The target was a DUF2442 domain-containing protein from the Terrabacteria group, possibly a single domain of it.

Target sequence: MSSSIVHHPNSPPKATSARVSDEHLVVVLADGRELTVPLAWFDWLASAAPAQRVDLEIVEGGHGIWWPSLDDGLSVAGLMGVSEGD

Starting nanobody binder, numbered sequentially: QVKLQQSGGGLVQPGGSLRLSCAASESVSNIYSTGWYRQAPGNQRELVATILGSGRIDYADSVKGRFTISRDNAKNTVYLQMNNLEPGDTAVYYCNLALFRNIYQFHRYWGQGTQVTVSS

Here is the predicted structure of the unmutated complex.
């Protein structure tokens, strides 16, 4: 494990912001990447009113995205398909 | 529906210590995160410390080295040990438990809040 000169941490990247369009969720990550996923992946989010979808906040120190008016959120690590470090 | 019962808190002098507890009403196995937030009058609620389901722990910069979060899985209870308290730590402290609904989606539950006052 520790024998490599370059060791990339397995920690999930943190989100710094996110935005929602009619069709996509875009998550801006602290490492400079943007993650774009279809809203259609999440029925509860896709079926919400547009004003509810855009009313989001970054939570859990960057590990989650929360929609107060929908009373639910999405895991950033889950969106990226990575473990949160068992 | 999961309910969170907080205990601890109170009035302490600067430099003092308190331990907060937050017990879930039932056993849970699908934890996304659990932790503590705080809110001072006129401010937004802010993260203090969190434990992710993975076991990873994050602290707000303002409390690092002074606060320690831990969880007793057998008791479904999360703790916040607060040492070397400062007047700036005065706030209502809320425990949080976030549970997965599925592999992406989580829902949050909140404790009732407990006042921590550090006298100036």
């Amino acid at each position: 494990m520790s024998s490599s000169i370059v060791h990339h941490p397995n920690s999930p990247p943190k989100a710094t912001s996110a935005r929602v369009s009619d069709e996509h969720l875009v998550v801006v990550l602290a490492d400079g990447r943007e993650l774009t996923v279809p809203l259609a992946w999440f029925d509860w989010l896709a079926s919400a009113a547009p004003a509810q979808r855009v009313d989001l906040e970054i939570v859990e120190g960057g590990h989650g995205i929360w929609w107060p008016s929908l009373d639910d959120g999405l895991s950033v690590a889950g969106l990226m398909g990575v473990s949160e470090g068992d | 529906q999961v309910k969170l019962q907080q205990s601890g808190g109170g009035l302490v002098q600067p430099g003092g210590s308190l331990r907060l507890s937050c017990a879930a009403s039932e056993s849970v196995s699908n934890i996304y995160s659990t932790g503590w937030y705080r809110q001072a009058p006129g401010n937004q609620r802010e993260l203090v410390a969190t434990i992710l389901g993975s076991g990873r722990i994050d602290y707000a910069d303002s409390v690092k080295g002074r606060f320690t979060i831990s969880r007793d899985n057998a008791k479904n209870t999360v703790y916040l040990q607060m040492n070397n308290l400062e007047p700036g730590d005065t706030a209502v402290y809320y425990c949080n438990l976030a549970l997965f609904r599925n592999i992406y989606q989580f829902h949050r539950y909140w404790g009732q809040g407990t006042q921590v006052t550090v006298s100036s």

All structures and binding changes described here were computational predictions rather than measurements.

## Design 1

With p.Tyr32Phe and p.Tyr104Arg, predicted binding improved. In the binder's CDR1, Phe32 gave up hydrogen bonds to the backbone of target His63 and Gly64 and packed against those residues instead. In CDR3, Arg104 preserved the tyrosine's contacts with target Phe42, Gly78, Leu79 and Ser75, suggesting that its long aliphatic stem could replace a ring. Neither mutation could be credited alone, and both entered the template, the best design so far.

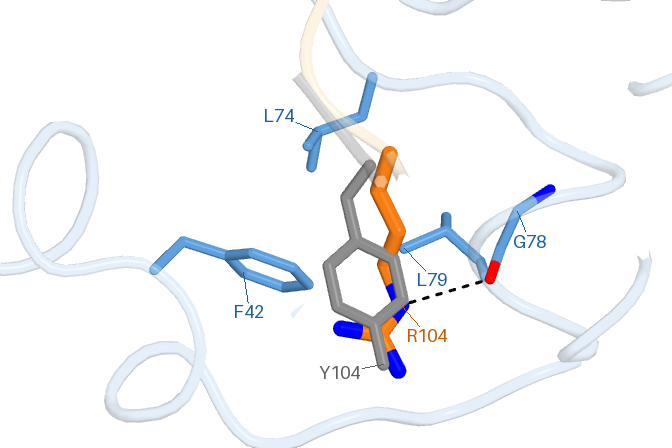
Binder p.Tyr104Arg beside target Phe42, Leu74, Gly78 and Leu79, with the old side chain gray, the new one orange and target residues blue. Dashes in these pictures mark polar contacts in a single prediction; only those that persist from model to model count as bonds in the text.

## Design 2

The effect of p.Leu52His and p.Phe100Asn was a large predicted loss relative to the template. In CDR2, His52 added contact with target Glu60, but Asn100 in CDR3 lost the phenylalanine's packing against target Ser75. Exchanging hydrophobic side chains for polar ones may have left the interface less well covered.

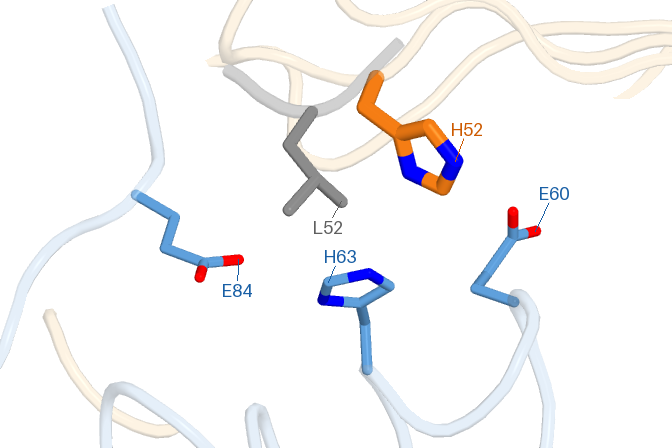
Binder p.Leu52His near target Glu60, His63 and Glu84.

## Design 3

After p.Gly53Ser and p.Arg101Gly, the binder was expected to bind far more loosely. Ser53, like the glycine, only grazed target Glu84 and Gly85, while Gly101 lost a salt bridge to target Asp72. Removing one glycine and introducing another could also have altered the loops' conformational preferences, so the lost bridge was not necessarily responsible.

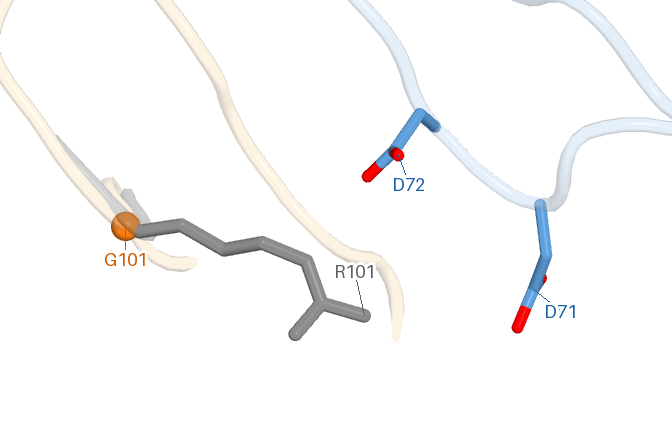
Binder p.Arg101Gly near target Asp71 and Asp72.

## Design 4

Modelling placed p.Gly53Leu with p.Ile103Leu below the template. Leu53 gained packing against target Glu84, whereas Leu103 lost a marginal contact with target Gly78. These small changes did not readily explain the decline.

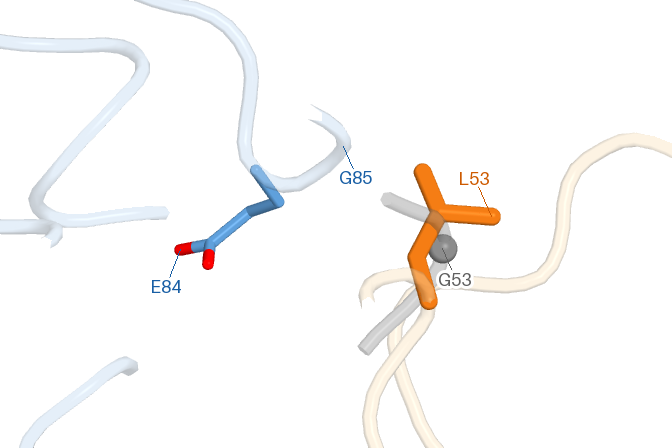
Binder p.Gly53Leu near target Glu84 and Gly85.

## Design 5

The variant carrying p.Ser54Thr and p.Phe106Tyr was predicted to bind much worse. Thr54 rested against target Glu84. Tyr106 kept the phenylalanine's contacts with target Gly64, Trp66, Gly73, Leu74 and Ser75 and added a hydrogen bond to the backbone of target Ile65. Contacts alone did not account for the loss, although burying a hydroxyl may have cost more than that bond returned.

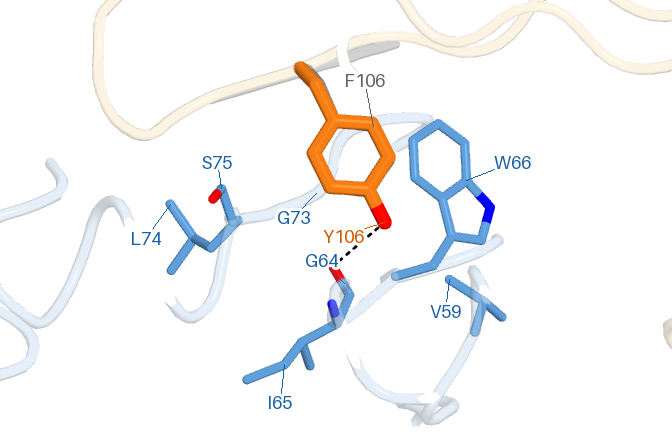
Binder p.Phe106Tyr among target Val59, Gly64, Ile65, Trp66 and Gly73 to Ser75.

## Design 6

For p.Phe32Tyr, p.Arg56Tyr, p.Phe100Tyr and p.Phe106Gln together, computed binding fell sharply. Tyr56 made broader contact than the arginine, but Tyr32 and Tyr100 packed less than the phenylalanines had. Gln106 formed new hydrogen bonds to the target backbone while losing target Gly64 and Trp66. Polar contacts appeared to be poor compensation for aromatic packing.

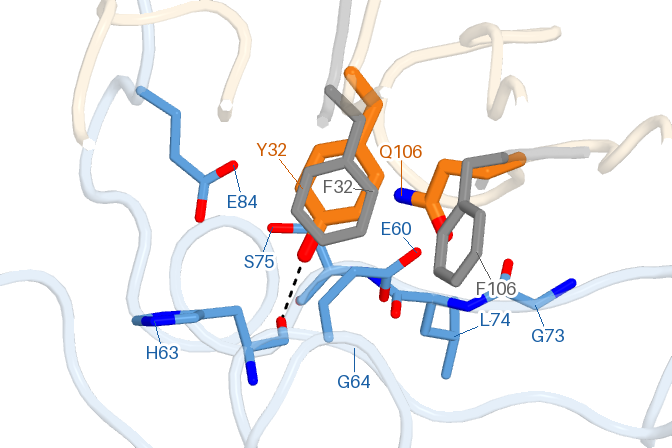
Binder p.Phe106Gln and p.Phe32Tyr with target Glu60, His63, Gly64, Gly73 to Ser75 and Glu84.

## Design 7

Combining p.Thr50Ser, p.Gly53Met, p.Arg56Tyr and p.Arg101Asn greatly reduced predicted engagement. Met53 reached target Glu84 and Tyr56 kept contact with target Pro12, but Ser50 and Asn101 had no stable partners. Binder Asp58 and Asn96 also lost hydrogen bonds to the target, and no single cause could be identified.

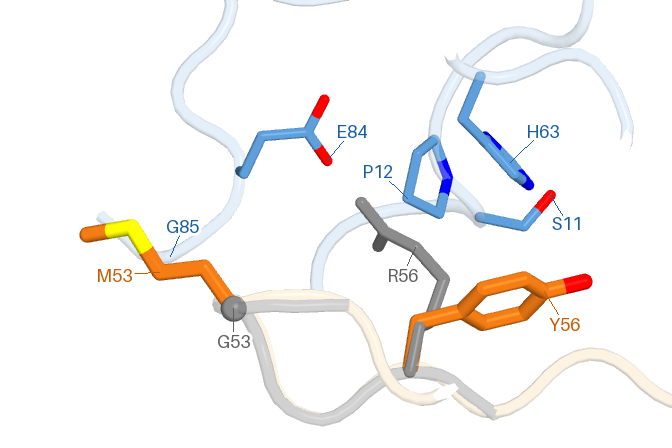
Binder p.Arg56Tyr and p.Gly53Met with target Ser11, Pro12, His63, Glu84 and Gly85.

## Design 8

After p.Arg56Thr and p.Gln105Arg, the binder was expected to bind more tightly. Arg105 retained the glutamine's packing against target Trp44 and Asp72, replacing hydrogen bonds with a salt bridge to the aspartate. Thr56 lost contact with target Pro12 but removed a positive charge that had lain near target Lys14 in the starting design. Either electrostatic change could have helped, and both joined the template.

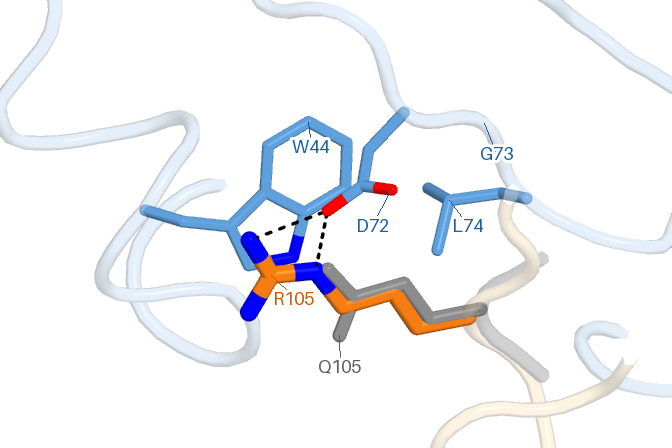
Binder p.Gln105Arg with target Trp44, Asp72, Gly73 and Leu74.

## Design 9

The pairing of p.His107Lys and p.Arg108Gln ranked below the template in predicted binding. Lys107 traded the histidine's hydrogen bonds for a salt bridge to target Asp71. Gln108 still lay against target Trp66 but lost target Val59 and the salt bridge to target Glu60. Removing the positive charge beside that glutamate was a plausible cause.

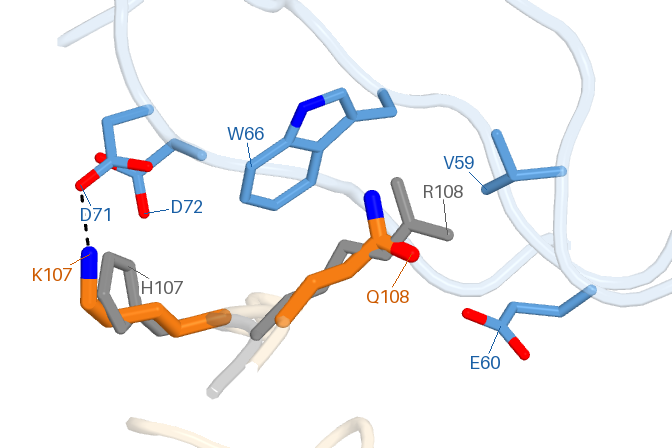
Binder p.Arg108Gln and p.His107Lys with target Val59, Glu60, Trp66, Asp71 and Asp72.

## Design 10

The p.Leu52Ile and p.Arg105Tyr variant bound far worse in the prediction. Ile52 kept target His63 and gained target Glu84. Tyr105 packed against target Phe42, Trp44 and Leu74 but no longer engaged target Asp72, suggesting that hydrophobic contact here could not replace a polar partner for the aspartate.

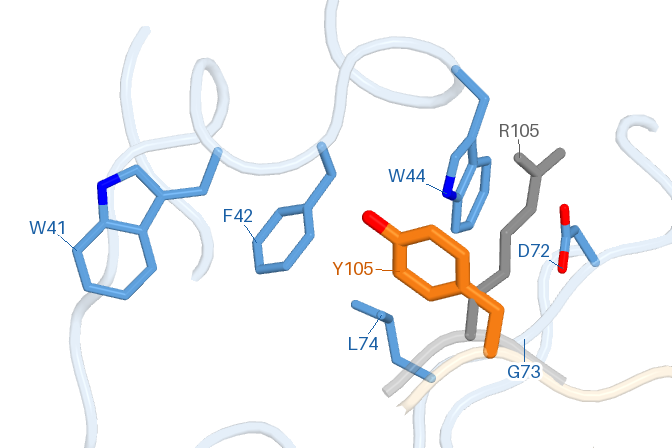
Binder p.Arg105Tyr with target Trp41, Phe42, Trp44 and Asp72 to Leu74.

## Design 11

With p.Phe100Tyr and p.Phe106Tyr, modelled binding dropped steeply. Both rings kept most or all of their packing, and they gained hydrogen bonds to the backbone of target Glu84 and Ile65, respectively. As in design 5, the cost of taking hydroxyls out of water may have outweighed the new bonds.

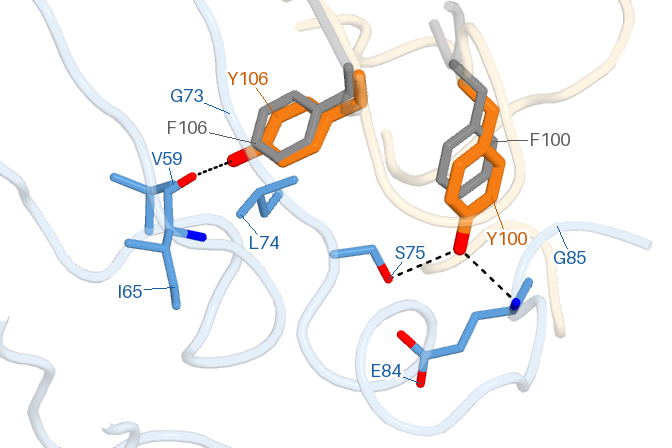
Binder p.Phe106Tyr and p.Phe100Tyr with target Val59, Ile65, Gly73 to Ser75, Glu84 and Gly85.

## Design 12

Introducing p.Phe32Val and p.Leu52Tyr greatly weakened predicted engagement, and the binder could not be placed reliably. Valine may have been too short to cover the target surface that Phe32 had spanned, including Glu60, His63 and Ser75. Tyrosine may also have crowded target His63, against which Leu52 had rested.

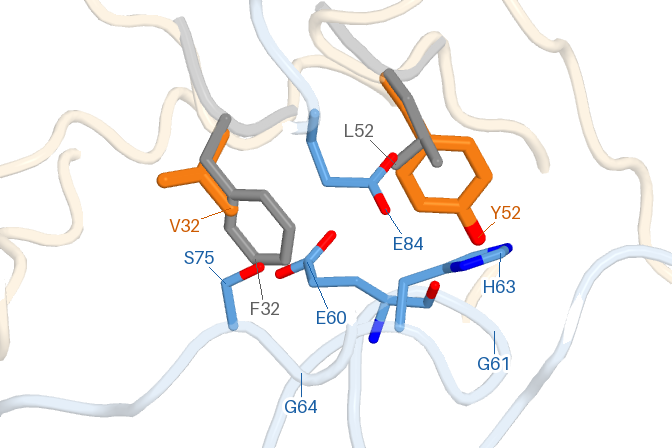
Binder p.Phe32Val and p.Leu52Tyr laid onto the earlier pose, with target Glu60, Gly61, His63, Gly64, Ser75 and Glu84.

## Design 13

After p.Ser33Ala, p.Ala98Ser, p.Arg101Ala and p.His107Lys, tighter binding was predicted. Ala33 packed against target Glu60 in place of a hydrogen bond, while Ser98, at a previously disengaged position, supplied a new one. Ala101 abandoned the salt bridge to target Asp72, but Lys107 formed its own and kept the histidine's bond to the backbone of target Asp71. Both acids thus retained partners, which may explain why Arg101 was dispensable here. All four mutations entered the template.

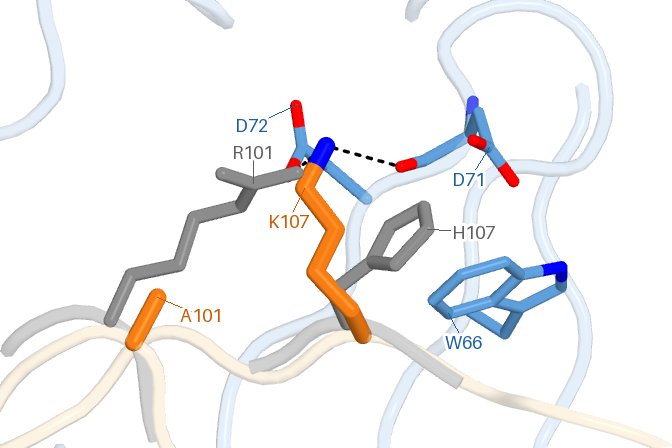
Binder p.His107Lys and p.Arg101Ala with target Trp66, Asp71 and Asp72.

## Design 14

Modelling put the combination of p.Phe32Tyr, p.Leu52Phe, p.Phe106Trp and p.Lys107Arg far below the template, with no dependable binding geometry. Every mutation enlarged an interface side chain, so crowding was conceivable, particularly where Phe106 had fitted against target Gly64, Trp66 and Gly73.

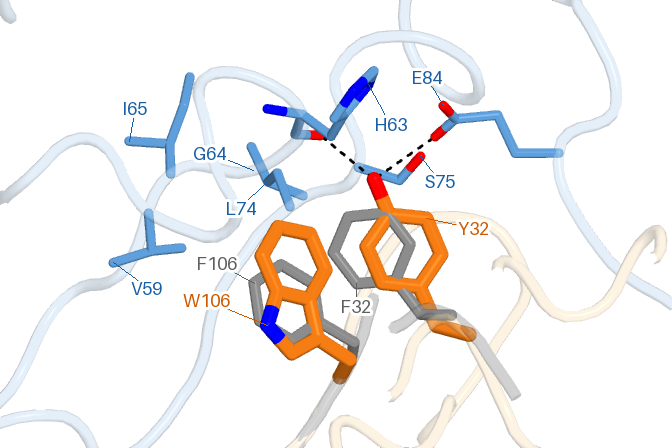
Binder p.Phe106Trp and p.Phe32Tyr with target Val59, His63 to Ile65, Leu74, Ser75 and Glu84.

## Design 15

The variant with p.Phe32Gln and p.Phe100Gln was computed to bind much worse. Gln32 hydrogen-bonded to target Glu60, His63 and Ser75 but packed less widely, and Gln100 exchanged its packing for a bond to the backbone of target Gly85. Binder Tyr37 and Arg108 also lost their bonds to target Glu60. Again, amides seemed inadequate substitutes for rings.

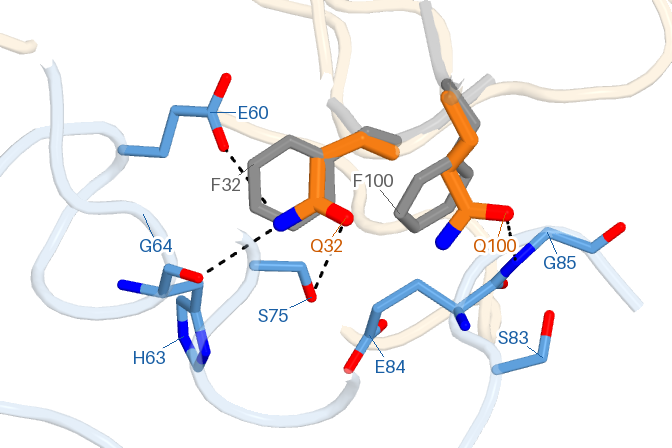
Binder p.Phe32Gln and p.Phe100Gln with target Glu60, His63, Gly64, Ser75 and Ser83 to Gly85.

## Design 16

With p.Arg105Tyr and p.Phe106Ser, predicted binding deteriorated markedly, and the complex was too uncertain to assign contacts. The mutations removed both the charge facing target Asp72 and the ring lying against target Trp66, which probably deprived CDR3 of its main anchors.

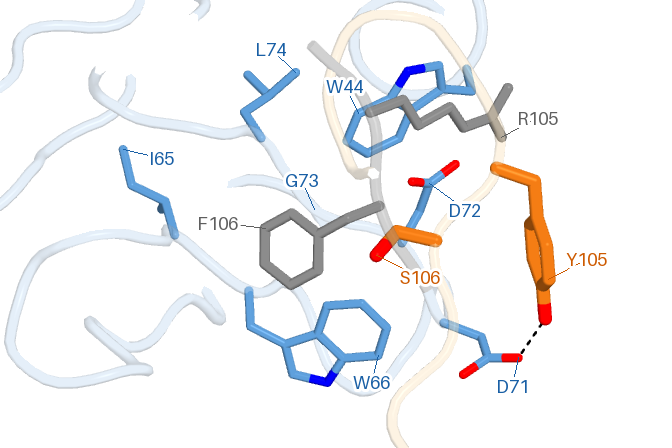
Binder p.Phe106Ser and p.Arg105Tyr with target Trp44, Ile65, Trp66 and Asp71 to Leu74.

## Requirements of the target

Design 13, which also carried the mutations of designs 1 and 8, was the best overall. Its interface was confidently modelled, and its predicted binding far exceeded that of the starting nanobody.

Final sequence: QVKLQQSGGGLVQPGGSLRLSCAASESVSNIFATGWYRQAPGNQRELVATILGSGTIDYADSVKGRFTISRDNAKNTVYLQMNNLEPGDTAVYYCNLSLFANIRRFKRYWGQGTQVTVSS

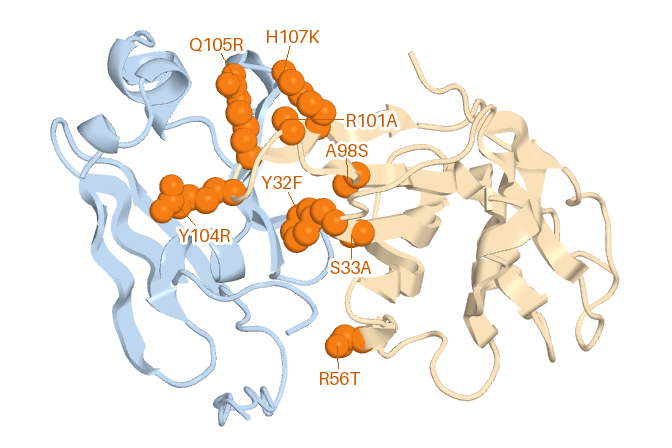
The final complex, with the target pale blue, the binder pale orange and side chains differing from the start as orange spheres.

Although mutations were never tested singly, the predictions favored phenylalanine at binder positions 32, 100 and 106, around target Ser75, and leucine at 52, against target His63. Binder Arg104 and Phe106 secured CDR3 through backbone hydrogen bonds to the target strand at Ser75 and Gly73. The target's acids were best met by complementary partners: binder Arg105 and Lys107 for Asp72, and binder Arg108, Ser98 and framework Tyr37 for Glu60. Small residues sufficed at binder positions 33, 56 and 101.

The predictions disfavored designs that replaced any of the three phenylalanines, even with tyrosine, as well as those that altered binder Leu52 or Gly53, placed tyrosine at 105, or neutralized Arg108. Additional hydrogen bonds did not appear to repay the loss of nonpolar packing.